# A minibinder against a sesame S-protein homolog

The target was an S-protein homolog from Sesamum: MRKYEVHVVNNLPERSPSLFVHCASKDQELINSTLSVHADYNWHFTMKFGATTIFFCRFWWGSKDKSFEVFNSKISYLCDWDGEIKDGICAWSVQEDGFYFANQIQPRGLRKMYGWT

The starting design was a minibinder of 68 residues: DDDDDLDGMTMTFSVYNDGDGEVVEVTVELPNGDTVTVIQRDPEEARKAIREAKRQYPRARLVFRRRR

The site combined a target loop, Gln28 to Asn32, with the strands running on to Thr46. The binder's third strand paired with the target edge to edge, its Thr35, Thr37 and Ile39 making backbone hydrogen bonds with the target's His44, Asn42 and Asp40. The binder's helix and second strand lay against the loop and the residues just after it.

Nothing here was measured: every structure and every effect on binding came from a computational prediction. Each trial mutated the best binder so far, which I'll call the working design.

## The pairing strand and its neighbours

Trial 1 was V36N, and the complex was predicted to hold together far more tightly than the starting one. In the middle of the pairing strand, valine had packed against the target's Leu30, Tyr41 and Trp43. Asparagine traded Tyr41 for Ile31 and added hydrogen bonds to the backbone of the target's Ile31 and Asn42. An amide can both donate and accept hydrogen bonds, so it probably tied loop and strand together as valine could not. This became the working design.

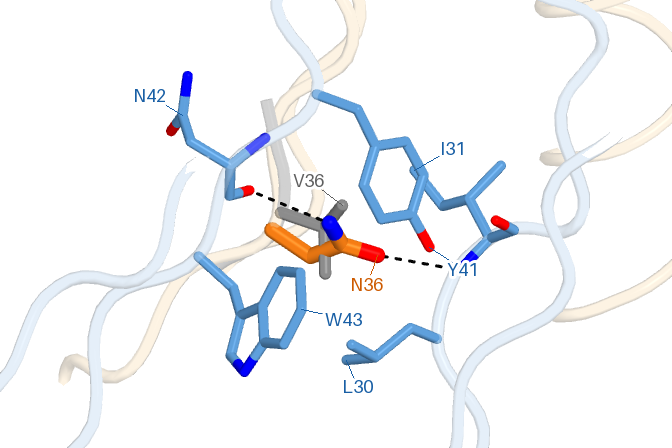
V36N beside the target's Leu30, Ile31, Tyr41, Asn42 and Trp43, with the old side chain gray, the new one orange and target residues blue. Only one of the repeated predictions is pictured each time, with dashes for its possible hydrogen bonds; the text goes by what most predictions agree on, which may be fewer bonds.

With A53F, in trial 2, predicted binding was essentially unaffected. This helix position touched the target's Ile31 as either alanine or phenylalanine, so the ring found no new partner. The working design stayed as it was.

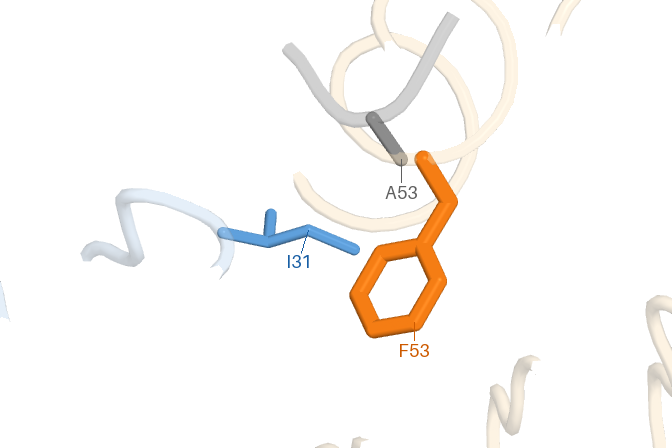
A53F beside the target's Ile31.

Trial 3, L30T/E45Q, was judged worse in predicted binding and was dropped. On the binder's second strand, Leu30 had rested on the target's Gln28, a contact the shorter threonine lost. On the helix, Gln45 kept glutamate's contacts with the target's Ser18 and Thr34. I suspected the lost packing, though the two mutations were not tested separately.

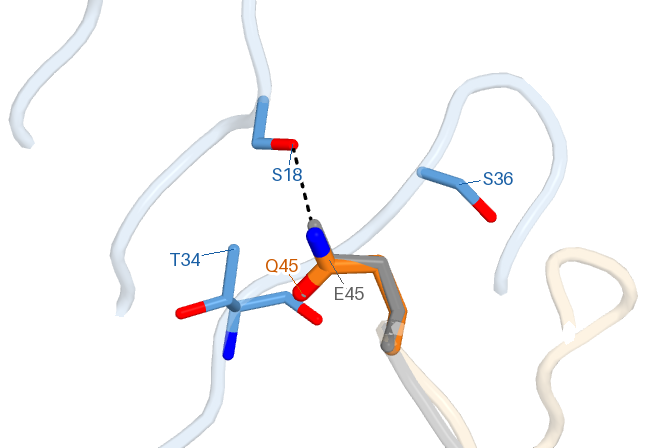
E45Q with the target's Ser18, Thr34 and Ser36.

In the presence of N36D/T37G, trial 4, modelled binding appeared greatly diminished, and the binder could no longer be placed reliably. Aspartate lacks the side-chain donor of the binder's Asn36, while glycine could have loosened the strand where Thr37 paired with the target's Asn42. Either might have been responsible, and neither was kept.

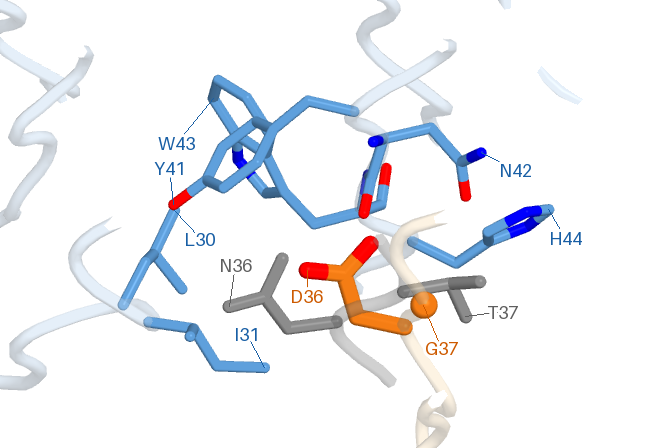
N36D/T37G laid onto the earlier design's pose, with the target's Leu30, Ile31, Tyr41, Asn42, Trp43 and His44.

My read on trial 5, L30I/R41L, was a large predicted loss in affinity, so it too was discarded. The binder's Leu30 had contacted the target's Gln28, and its loop residue Arg41 had only grazed the target's Ser36. The variant had no dependable docked position, which such modest contacts did not explain.

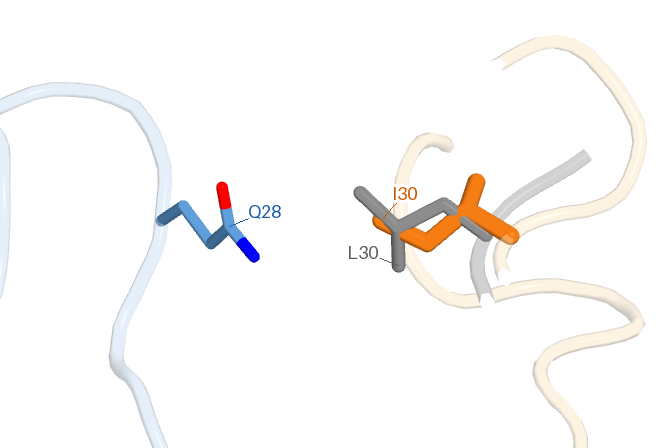
L30I laid onto the earlier design's pose, beside the target's Gln28.

In trial 6, N36H performed worse than the working design in the prediction. Histidine kept asparagine's packing and its hydrogen bond to the target's Ile31 backbone, and even added contact with the target's Tyr41, but it lost the bond to the target's Asn42. Bridging both backbones seemed to matter more than extra packing. Asparagine stayed.

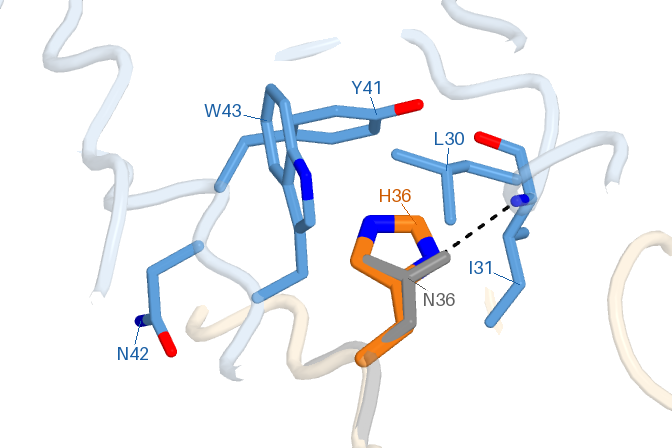
N36H among the target's Leu30, Ile31, Tyr41, Asn42 and Trp43.

Trial 7 was T35M/Q40M, and this complex was predicted to be far weaker. On the pairing strand, Thr35 had bonded to the target's His44 through its backbone, and Gln40 to the backbone of the target's Thr34. With both turned to methionine, no trustworthy arrangement emerged. The pair was rejected, and this trial alone could not divide the blame.

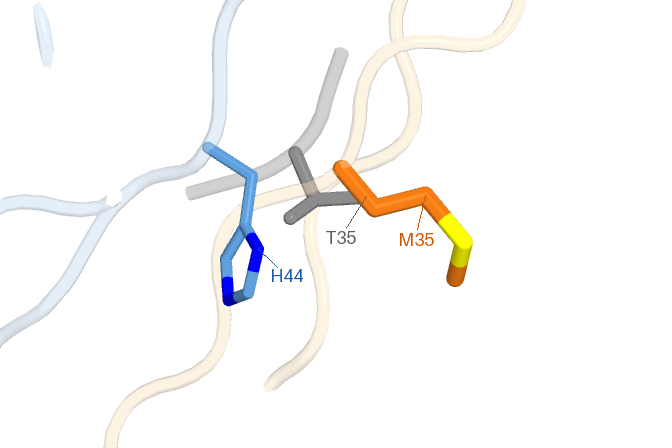
T35M laid onto the earlier design's pose, beside the target's His44.

## Along the strand and the helix

As for trial 8, D34E/Q56V/Y57Q, predicted binding suffered badly. The binder's Asp34 had lain against the target's His44 and Phe45 and bonded to the Thr46 backbone; the longer glutamate turned to the target's Gln28 instead. At the helix end, Gln56 had bonded to the backbone of the target's Leu30 and Asn32, and the adjoining Tyr57 to that of the target's Glu29. Neither replacement held a lasting contact. The losses may well have added up, and the variant was set aside.

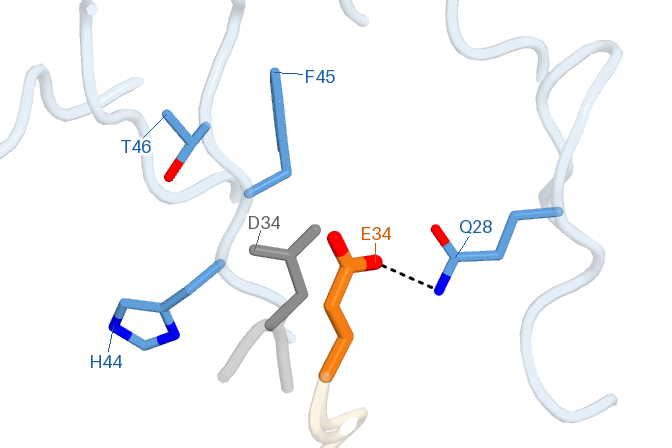
D34E with the target's Gln28, His44, Phe45 and Thr46.

Trial 9, T35V/N36F, was judged far worse in computed binding and went no further. The binder's Val35 preserved the backbone pairing with the target's His44. Phe36 packed against the target's Leu30, Ile31, Tyr41 and Trp43 but made neither of asparagine's hydrogen bonds. That fitted a need for polar bridging, although T35V could have contributed.

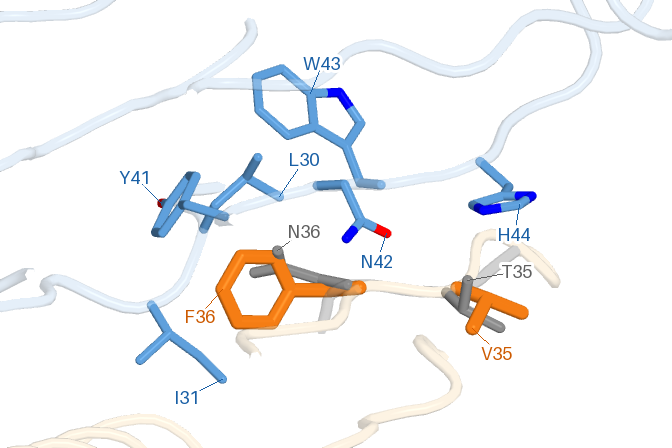
T35V/N36F with the target's Leu30, Ile31, Tyr41, Asn42, Trp43 and His44.

With V28Q/E45A/E52M, trial 10, binding appeared much diminished in the model. The binder's Gln28 still touched the target's Ile31, as valine had, but put a polar group against a greasy one. Ala45 lost the hydrogen bond to the target's Ser18 and most of the contact with its Thr34. Met52 exchanged a hydrogen bond to the target's Asn32 for packing on Asn32 and Ser33. No single cause could be picked out, and the working design stood.

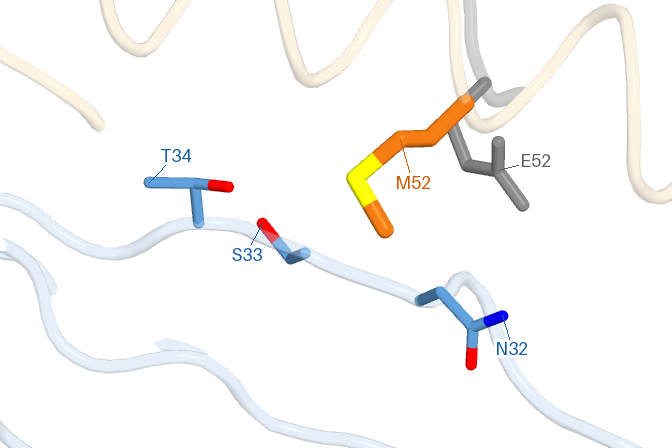
E52M near the target's Asn32, Ser33 and Thr34.

I read trial 11, E52D/A53S, as no real difference in predicted affinity, and it was not adopted. The binder's shorter Asp52 let go of the target's Asn32, and Ser53 only brushed the target's Ile31. These helix contacts seemed dispensable, though new ones, including a hydrogen bond from the binder's Lys48 to the target's Thr34, may have compensated.

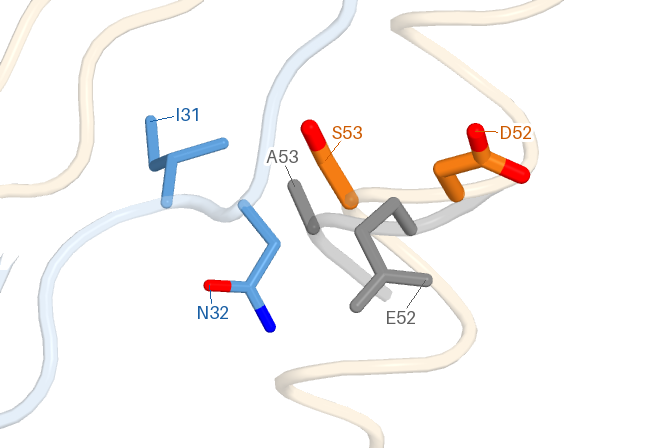
E52D/A53S beside the target's Ile31 and Asn32.

Trial 12, D34Q/Q40I/R55K, performed far worse in the prediction and was abandoned. The binder's Gln34 left the target's His44, Phe45 and Thr46 for Gln28, and Ile40 lost the bond to the target's Thr34. Binder position 55 had no regular partner before or after. The whole binder shifted, breaking its pairing with the target's His44 and the bond from Asn36 to the target's Ile31, so the strand seemed to have lost its anchors.

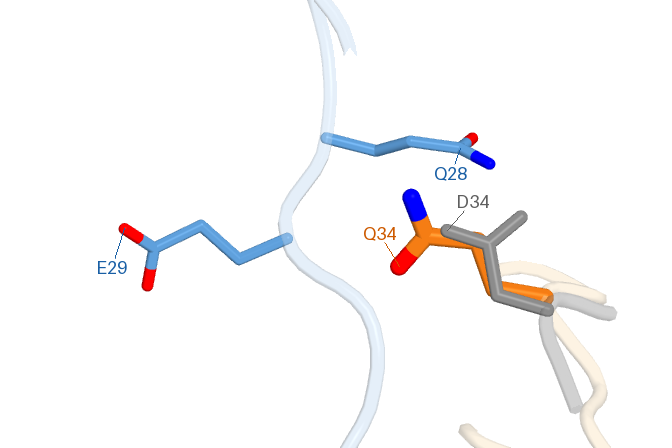
D34Q with the target's Gln28 and Glu29, the old binder laid onto the new pose.

In trial 13, Q40M alone gave a complex predicted to be far weaker, with no reliable placement of the binder. Methionine is about as long as glutamine but lacks its amide, so the missing hydrogen bond to the target's Thr34 backbone was a plausible cause. This mutation could by itself have accounted for trial 7. Glutamine stayed.

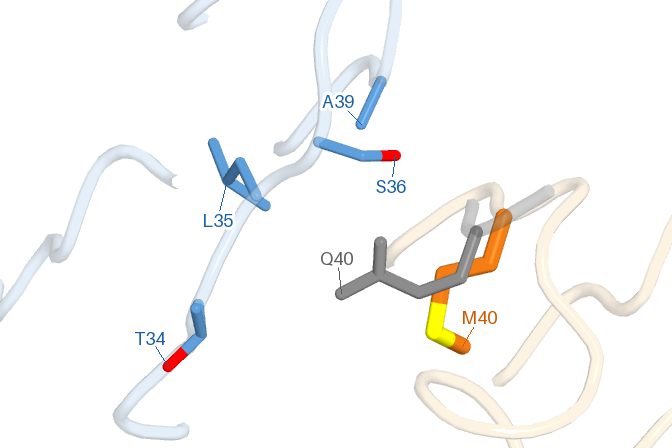
Q40M near the target's Thr34, Leu35, Ser36 and Ala39.

## The target's loop and the binder's periphery

On L30F/E45L/Y57W, trial 14, predicted binding improved greatly. The binder's Phe30 kept contact with the target's Gln28 and reached the target's Leu30 too. Leu45 gave up the bond to the target's Ser18 and packed on its Thr34 and Ser36. Trp57 replaced tyrosine's hydrogen bond with packing across the target's Glu29, Leu30 and Ile31. Broader nonpolar coverage probably explained the gain, though no one mutation could be credited. All three entered the working design.

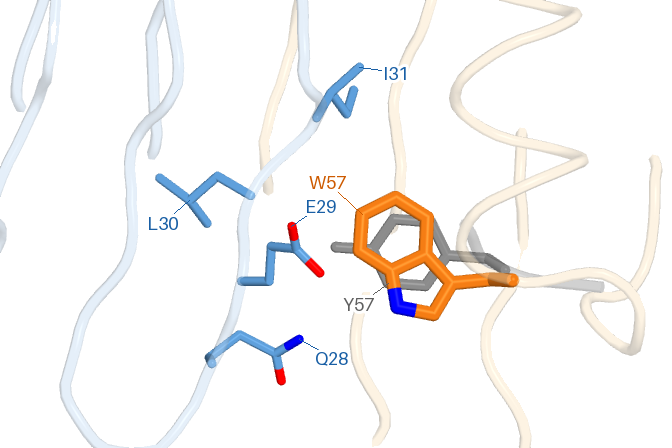
Y57W against the target's Gln28, Glu29, Leu30 and Ile31.

Trial 15, V24I/R68Q, was judged better in predicted binding, and both mutations were carried forward. Neither position 24, on the binder's second strand, nor 68, at its tail, held a persistent contact with the target before or after. The contacts did not explain this gain.

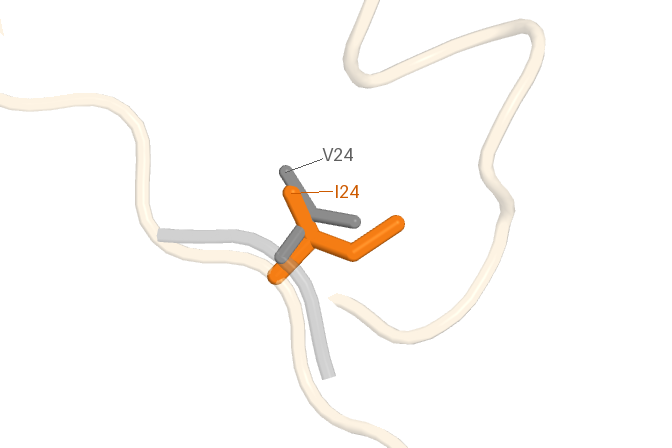
V24I, with no target residue close enough to be drawn.

In the presence of R65E, trial 16, modelled binding appeared unaffected. Neither side chain at this position on the binder's fourth strand engaged the target, which was presumably why reversing the charge mattered so little. Arginine was retained.

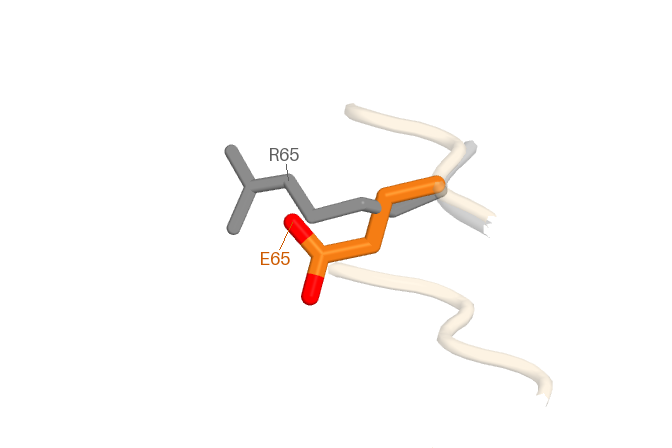
R65E, with no target residue close enough to be drawn.

My read on trial 17, L6E/S14K/T35S, was little change in expected affinity, so it was not taken up. Binder positions 6 and 14 stayed clear of the target. Ser35 paired with the target's His44 just as threonine had, as one would expect of a bond made through the backbone.

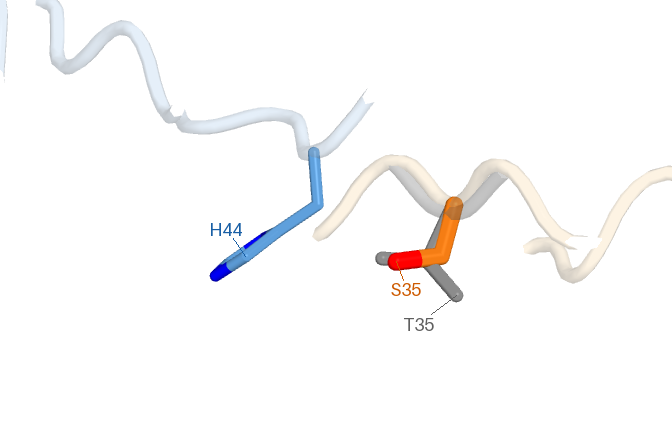
T35S beside the target's His44.

Trial 18, D1N/T35S, was predicted to perform on par with the working design, which was left unchanged. The binder's first residue made no lasting contact in either form, and Ser35 again kept the pairing with the target's His44. As in trial 17, the binder's Asp34 regained a bond to the target's Thr46 backbone without evident benefit.

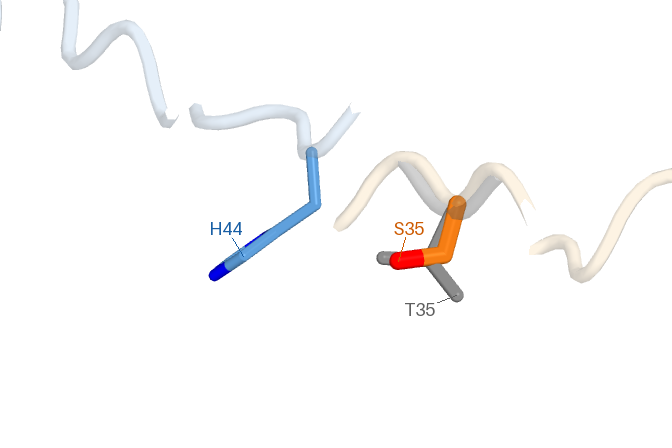
T35S with the target's His44.

## The interface as a whole

The best design came from trial 15 and carried V24I/L30F/V36N/E45L/Y57W/R68Q. It was predicted to bind far better than the start, with a confidently modelled interface.

Its sequence was: DDDDDLDGMTMTFSVYNDGDGEVIEVTVEFPNGDTNTVIQRDPELARKAIREAKRQWPRARLVFRRRQ

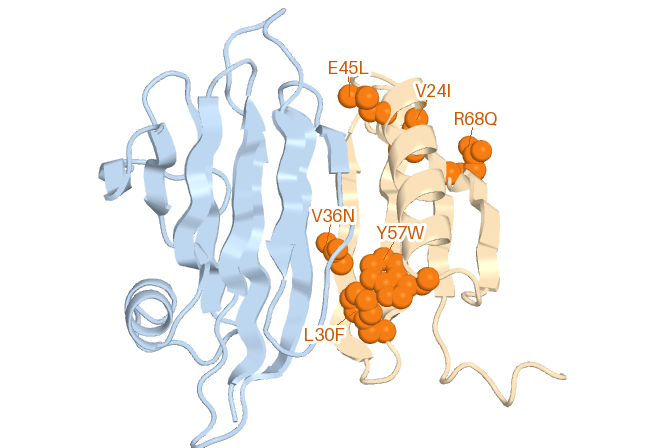
The whole final complex, with the target pale blue, the binder pale orange and the side chains that differ from the start as orange spheres.

So what did this target want? The predictions favored a strand paired through binder positions 35, 37 and 39 with the target's His44, Asn42 and Asp40, with threonine or serine serving equally at 35. Two amides on that strand had the clearest support: Asn36, bridging the target's Ile31 and Asn42 backbones, and Gln40, which ended up bonded to the target's Ser36.

Around the strand, the predictions favored nonpolar bulk, shown only as a set: the binder's Phe30 and Trp57 over the target's loop, and Leu45 against the target's Thr34 and Ser36. The binder's Val28, Asp34 and Gln56 seemed worth keeping, though each was changed only alongside other mutations. Its positions 52 and 53 were more forgiving.

The predictions argued against valine or rings at binder position 36 and nonpolar side chains at 40. More tentatively, they discouraged longer side chains at 34, threonine or isoleucine at 30, and glycine in the pairing strand.